The target is holo-[acyl-carrier-protein] synthase from Hydrogenovibrio crunogenus, the enzyme that attaches a phosphopantetheine arm to acyl carrier protein. The site is mostly helical, with several arginines and a lysine alongside aromatic and aliphatic side chains.

Target sequence: MIVGIGTDLVEIARIAALMTKRNEVFAKRILAQQELERFKQHGQPEKFLAKRWAAKEAISKALGTGFTQGVCFTDMIIGHTDQGQPLIELTGKTAEIAQQLGIENWSISISDEAHYAVAFVIAESRS

Starting design, a 78-residue minibinder: KKFDFQRFYDLMDLIKDKRVAHFVIKLMDFVSRAEDAGGDDLTFDMVREKARELANELPGDVKKEILKEIEKILKELE

In silico complex, binder last:
């Protein structure tokens, strides 16, 4: 059963404008620790962050909480399968809230173009 | 531009609460969108109102601290 859905559209230039000369400080506020090494190695940091921002905003919408009740960016880990498909792992208070809502499965799709990144997230329960 | 984003980002280091990052980012996104849409209409009072709206989701002590720092920044820019 679908518990929630979320989508977010992000203009990549807005992420670039929000970045500062301390790009790693900004990235640490959005990315889980597990994501930081990939970020440092990525050749297009604005696009990397825009996709993760869109994904994590979409997760918060699928939860129905936004970034309240202790839900935060750094609790959300966007991973990939061996084939490159995105995956969602939650930790901390965000994972506890998802469990309280009966969410057992996450589906995500991320796309980008020259100017935009979009994420679409479905949260599902077995019942 | 009339709003220097660096001063607002420095709040993330000053106030040690995870939710402050989301507050600052959302506030700066509001300002950035308004400036791109012809920012002559964006006033400092509109920024104050948005900051108060966003801060309602923060605990009372964090809310007071962040709004105090926002007011300091805006007063310097006016």

All structures and outcomes here are computed rather than measured, each effect coming from a comparison of modelled interfaces. The starting design cannot be placed on the target with confidence.

## Mutant 1

K16D in a binder loop, with M28L and R33E in helix 2, is predicted to impair binding. Replacing basic side chains with acids might seem to suit an arginine-rich site, but the binder still has no reliable position, so no contacts explain the loss.

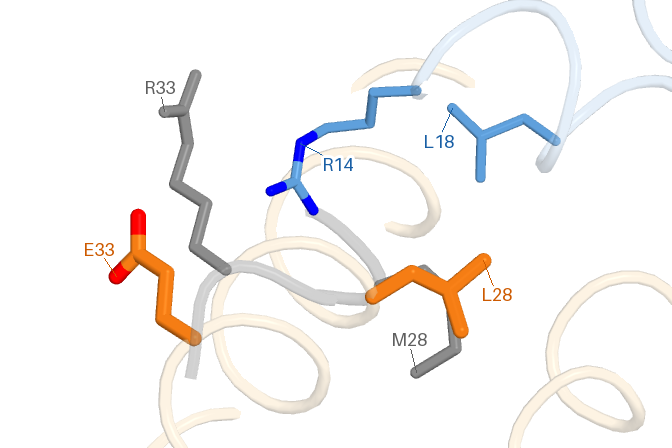
M28L and R33E near target Arg14 and Leu18, with old side chains gray, new ones orange and target residues blue. The close-ups each come from a single predicted structure, whose polar contacts are dashed; the text follows the consensus of the predictions, so the two can differ.

## Mutant 2

D36E in helix 2 and D61E in helix 4 leave predicted affinity about the same. Each lengthens an acid by one methylene. Binder Glu36 forms a salt bridge with target Arg14, while Glu61 finds no lasting partner. The starting design remains the best design so far.

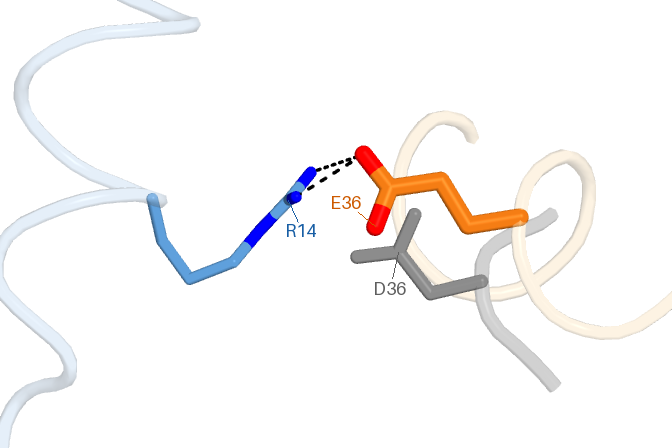
D36E beside target Arg14.

## Mutant 3

With D13G in helix 1 and M28Y and R33S in helix 2, the design is a poorer predicted binder. Its placement stays uncertain. Glycine may weaken helix 1, though no dependable contacts support that explanation.

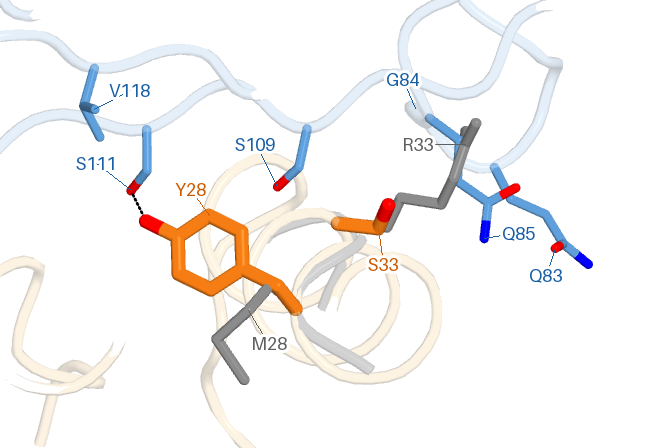
M28Y and R33S with target Gln83, Gln85, Ser109 and Val118, the old binder laid onto the new pose.

## Mutant 4

Predicted affinity is lower with I25S and R33V in helix 2 and E57Q in helix 3. Again no clear binding mode emerges. Serine removes hydrophobic surface and valine is a poorer helix former than arginine, either of which could contribute.

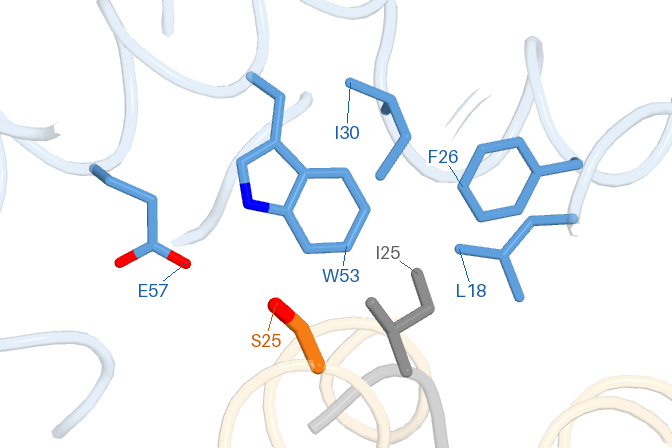
I25S among target Leu18, Phe26, Ile30, Trp53 and Glu57.

## Mutant 5

Q6E in helix 1, together with D36E, is predicted to improve binding greatly. The binder now takes a defined position, with its Glu36 bridging to target Arg14 and its Glu6 making no persistent contact.

The same bridge brings no gain in mutant 2, so it is unlikely to be the whole explanation. The added negative charge at position 6 may help draw the binder to this basic site. Both mutations carry forward in the best design so far.

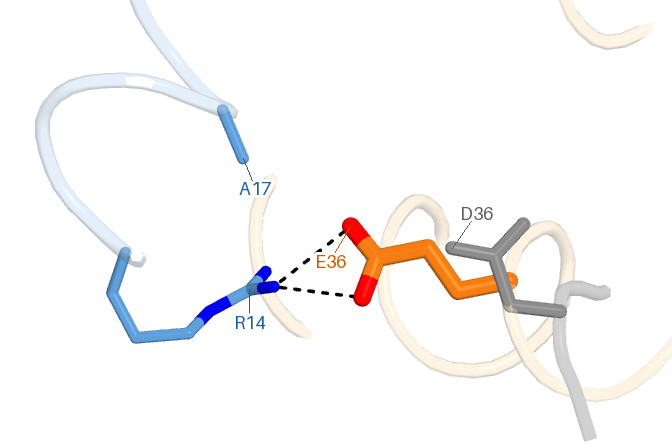
D36E near target Arg14 and Ala17, the old binder laid onto the new pose.

## Mutant 6

M28Q and E36D, both in helix 2, make a far poorer predicted binder. Beforehand, binder Met28 grazes target Leu18 and Arg29, and Glu36 pairs with target Arg14. Afterward, the binder has no reliable placement. The shorter aspartate may reach the arginine less well, but its effect cannot be separated from that of the polar glutamine.

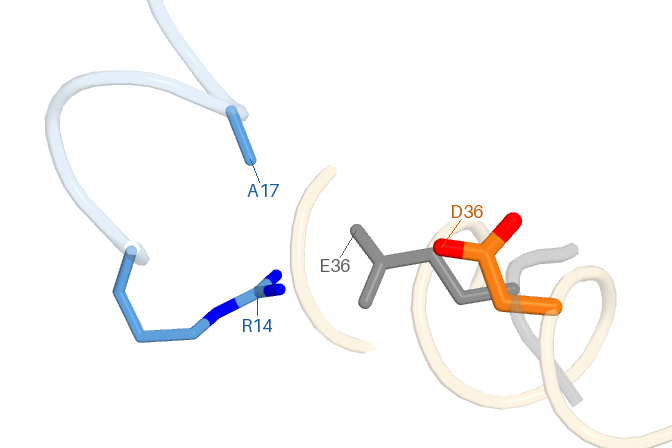
E36D near target Arg14 and Ala17, the mutant laid onto the earlier design's pose.

## Mutant 7

The loop mutations I15V and K18N, with V24R in helix 2, lower predicted affinity sharply. Binder position 15 keeps its backbone hydrogen bond to target Arg29, and position 18 trades packing against target Thr74 for a hydrogen bond.

Where binder Val24 rested against target Arg29, Arg24 now brings a like charge close, a plausible source of repulsion. Arg29 also loses its salt bridge with binder Asp13 and its packing with binder Ile25.

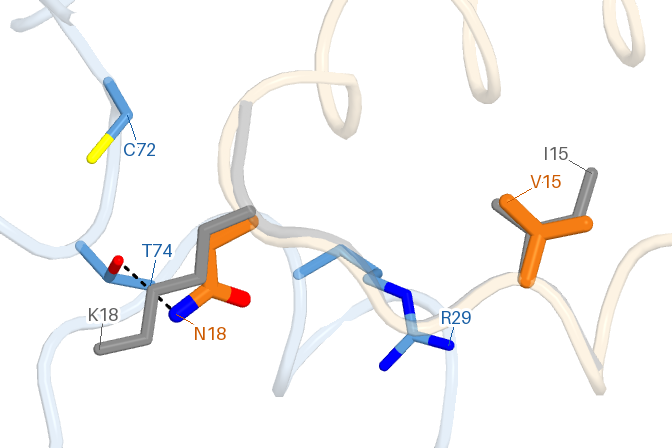
K18N and I15V with target Arg29, Cys72 and Thr74.

## Mutant 8

D29A and S32G in helix 2, plus L58I in a loop, are predicted to impair binding severely. Binder Asp29 had paired with target Arg14 and lain against Leu18, whereas binder Ser32 and Leu58 made only glancing contacts. The mutant has no settled position, perhaps because the salt bridge is gone and glycine loosens the helix.

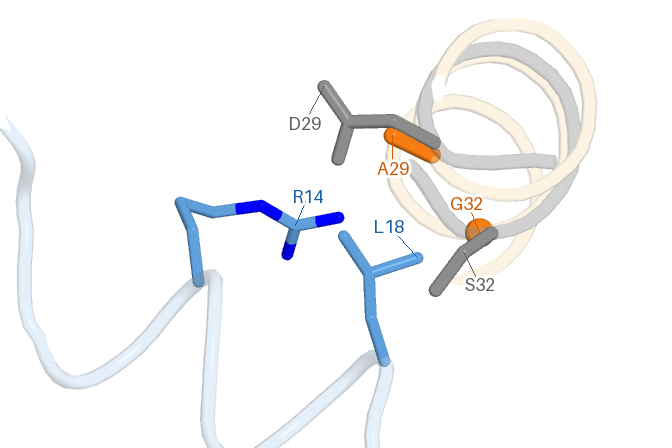
D29A and S32G near target Arg14 and Leu18, the mutant laid onto the earlier design's pose.

## Mutant 9

Predicted affinity is far lower with A21S in helix 2 and E57V in helix 3. Binder Ser21 keeps alanine's contact with target Arg29 and adds a hydrogen bond, while Val57 sits more firmly against target Thr68.

However, binder Val24 and Ile25 both lose their packing against Arg29. The new hydroxyl may hold the arginine away from these nonpolar neighbors, so that a hydrogen bond costs more than it brings.

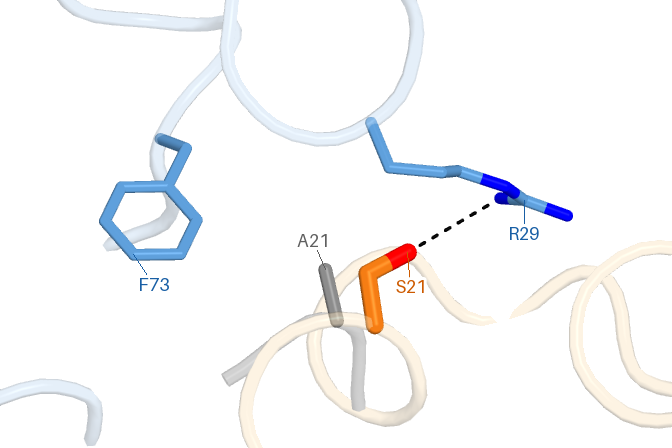
A21S beside target Arg29 and Phe73.

## Mutant 10

Combining K16F, M28W and R33D gives a much poorer predicted binder. Locally, helix 2 looks improved: Trp28 lies across target Leu18, Lys21 and Arg22, and Asp33 turns a like-charge encounter with target Arg14 into a salt bridge.

Yet binder Glu36 loses its own bridge to Arg14, and position 16 loses a light touch on target Val25. The acids may compete for the arginine, but the contacts do not account for so large a drop.

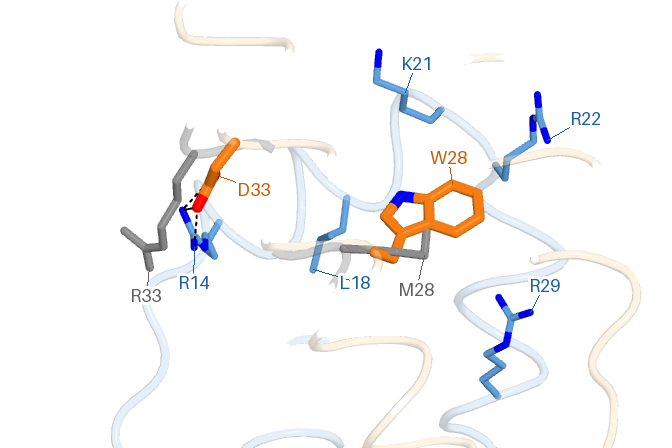
M28W and R33D with target Arg14, Leu18, Lys21, Arg22 and Arg29.

## Mutant 11

I15W in the loop, with A21Y and H22F in helix 2, is predicted to impair binding heavily, and the binder's position becomes uncertain. Binder His22 had nestled against target Trp53, Phe67 and Phe73 while hydrogen bonding to target Glu57. Phenylalanine cannot make that bond, and the large rings at binder positions 15 and 21 may crowd target Arg29.

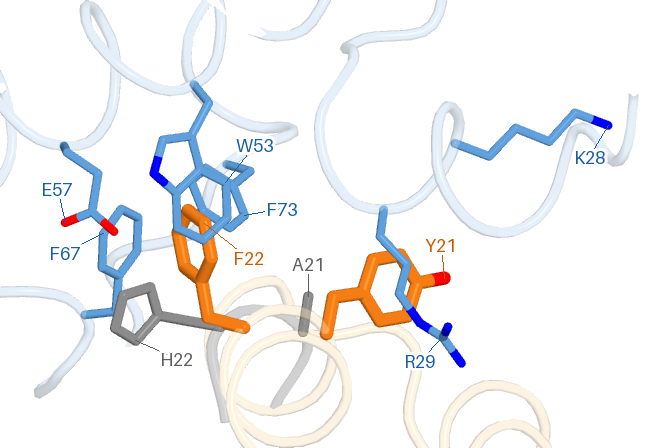
H22F and A21Y among target Arg29, Trp53, Glu57, Phe67 and Phe73, the mutant laid onto the earlier design's pose.

## Mutant 12

K18P in the loop, with E65K and I66Q in helix 4, yields a better predicted binder. Binder Lys18 lay against target Thr74, whereas Pro18 meets Cys72. Target Lys21 also gains packing from binder Tyr9 and a salt bridge from binder Glu35.

Proline may stiffen the loop leading into helix 2. Positions 65 and 66 make no sustained target contact before or after, though they could act indirectly. This becomes the best design so far, and all three mutations carry forward.

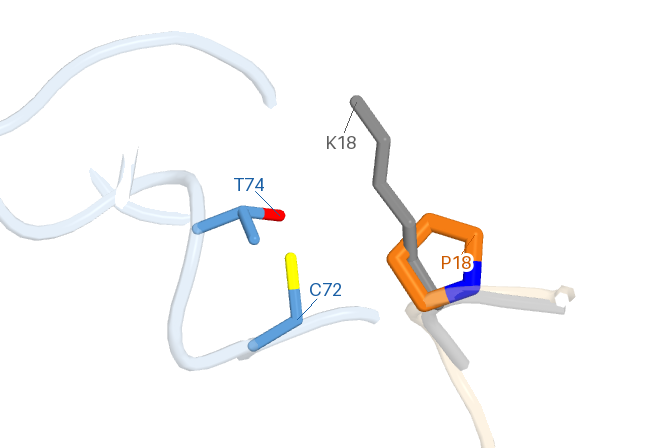
K18P beside target Cys72 and Thr74.

## Mutant 13

M28N and E57V make little difference to predicted binding and are not kept. Binder position 28 still only brushes the target, and Val57 leans on target Thr68, while binder Asp13 loses its salt bridge to target Arg29. Small gains and losses may cancel.

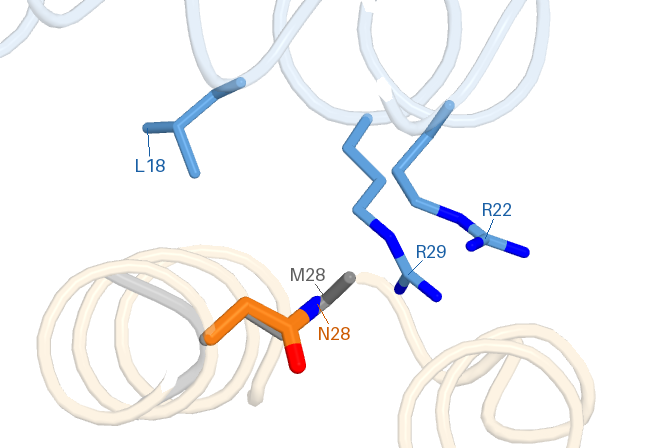
M28N near target Leu18, Arg22 and Arg29.

## Mutant 14

With Y9F in helix 1, I15M and E57V, predicted affinity is much lower. Binder Phe9 gives up tyrosine's packing against target Lys21, and Val57 only skims the target.

Binder Met15 keeps the backbone bond to target Arg29 and now also presses against that residue, while binder Val24 and Ile25 lose their hold on it. The same loss appears in mutant 9, suggesting that the fit around this arginine is easily disturbed.

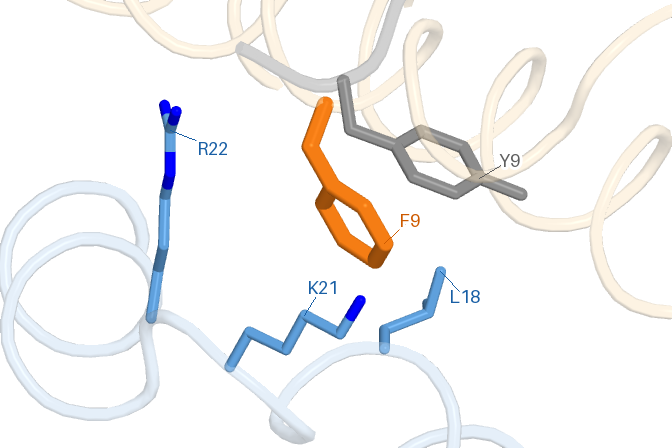
Y9F near target Leu18, Lys21 and Arg22.

## Mutant 15

E57V with D61E leaves predicted affinity essentially unchanged, and neither is carried forward. Binder Val57 again turns a marginal contact into packing against target Thr68, and binder Asp13 again loses its bridge to target Arg29. Position 61 has no stable target partner with either acid.

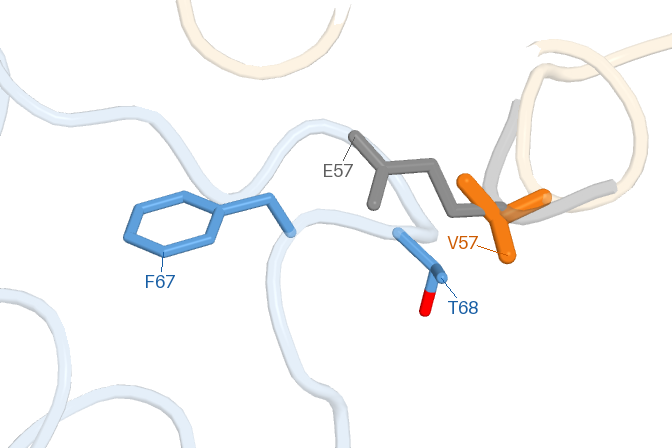
E57V beside target Phe67 and Thr68.

## Mutant 16

I25V and R33H in helix 2 are predicted to impair binding. Binder Ile25 fits against target Phe26, Arg29, Ile30 and Trp53, and the smaller valine no longer reaches Ile30. Binder His33 eases the like-charge contact with target Arg14 but gives up most of the packing there. Either loss of surface could explain the result.

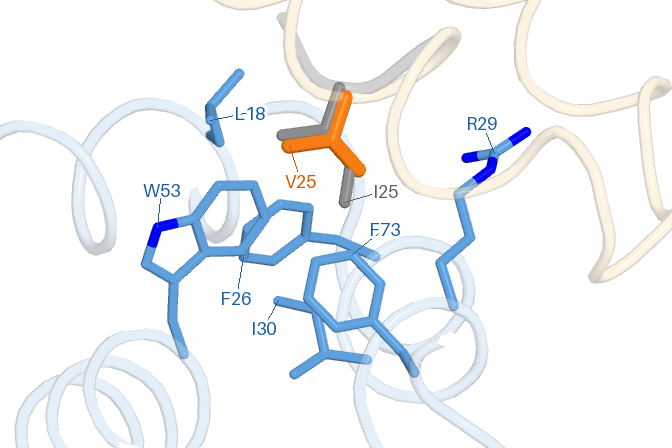
I25V among target Phe26, Arg29, Ile30 and Trp53.

## Mutant 17

Y9F with E57V gives a comparable predicted binder, which is not kept. The binder's ring at position 9 shifts from target Lys21 to Arg22, and Val57 rests on target Thr68. This mutant differs from mutant 14 only by retaining Ile15, which ties that large loss to I15M in this background.

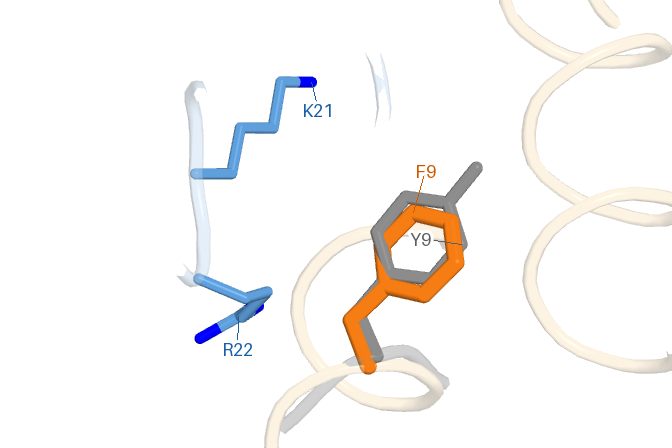
Y9F with target Lys21 and Arg22.

## Mutant 18

Predicted affinity drops steeply with A21V and E36I in helix 2. Binder Val21 still meets target Arg29 and also reaches Phe73, but binder Val24 loses its packing against Arg29, possibly through crowding. Binder Ile36 replaces the salt bridge to target Arg14 with a faint contact to Ala17, and binder Asp29 comes away from target Leu18.

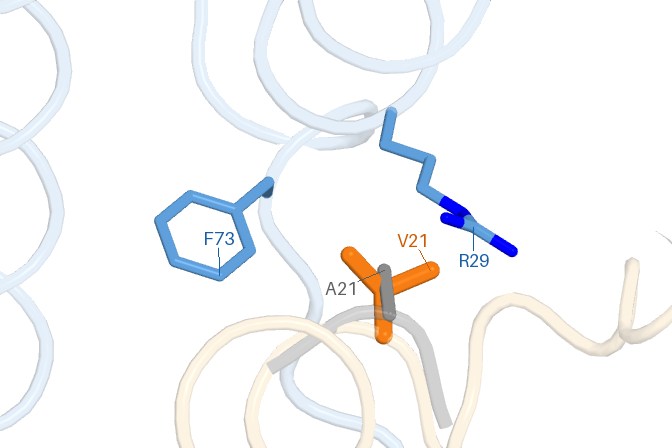
A21V beside target Arg29 and Phe73.

## Mutant 19

E36R, with the loop mutation P59D, has no appreciable effect on predicted binding, and neither is kept. Binder Arg36 lies against target Ala17 instead of pairing with Arg14, and position 59 still just grazes target Gln69. Binder Tyr9 and Glu35 also lose their contacts with target Lys21.

The contacts do not explain this tolerance. It suggests that the Glu36 bridge is dispensable here, making A21V the likelier cause of the drop in mutant 18.

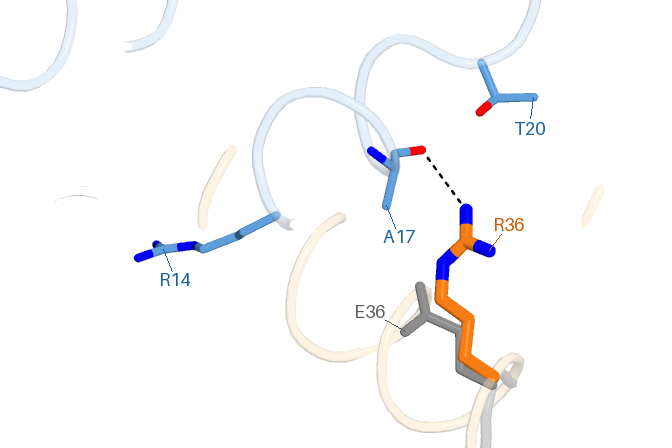
E36R near target Arg14, Ala17 and Thr20.

## The final design

Mutant 12 is the best design overall and a far better predicted binder than the start, with a confidently modelled interface. It carries Q6E, K18P, D36E, E65K and I66Q.

Final sequence: KKFDFERFYDLMDLIKDPRVAHFVIKLMDFVSRAEEAGGDDLTFDMVREKARELANELPGDVKKKQLKEIEKILKELE

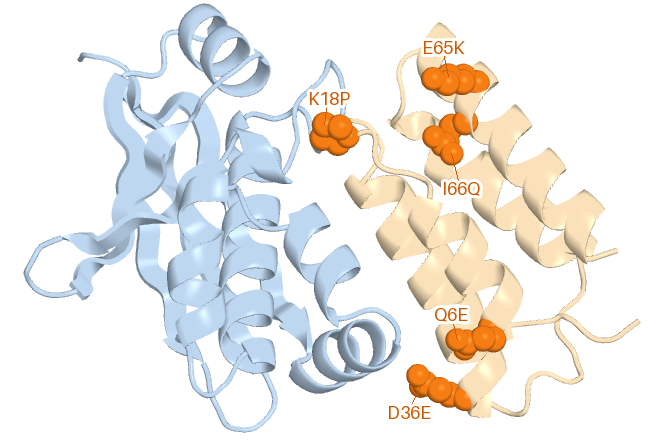
The final complex, with the target pale blue, the binder pale orange and side chains that differ from the start as orange spheres.

## What this target wants

The predictions favor a binder whose helix 2 fits the target's hydrophobic patch closely. Binder Ile25 supplies a branched side chain long enough to reach target Ile30 beside Phe26 and Trp53. Binder His22 supplies a polar ring that meets the aromatic cluster and hydrogen bonds to target Glu57.

Around target Arg29, they favor a small Ala21 and a nonpolar Val24 on the binder, with backbone hydrogen bonds from Met12 and Ile15. Proline suits loop position 18, although it is never tested alone.

Acids complement the site's basic residues. In the final model, binder Asp29 and Glu36 pair with target Arg14, binder Glu35 with Lys21, and binder Glu6, Asp10 and Asp13 with Arg22. Not every bridge appears essential, and binder positions 9, 28, 36, 57, 59 and 61 each tolerate some substitution.

The predictions argue against methionine at binder position 15. On the weaker evidence of combined mutations, they also disfavor a larger or polar residue at 21, phenylalanine at 22, positive charge at 24, a smaller side chain at 25 and removal of the acid at 29. Above all, every mutant that pulls binder Val24 off target Arg29 is a far poorer predicted binder, whatever new contacts it gains.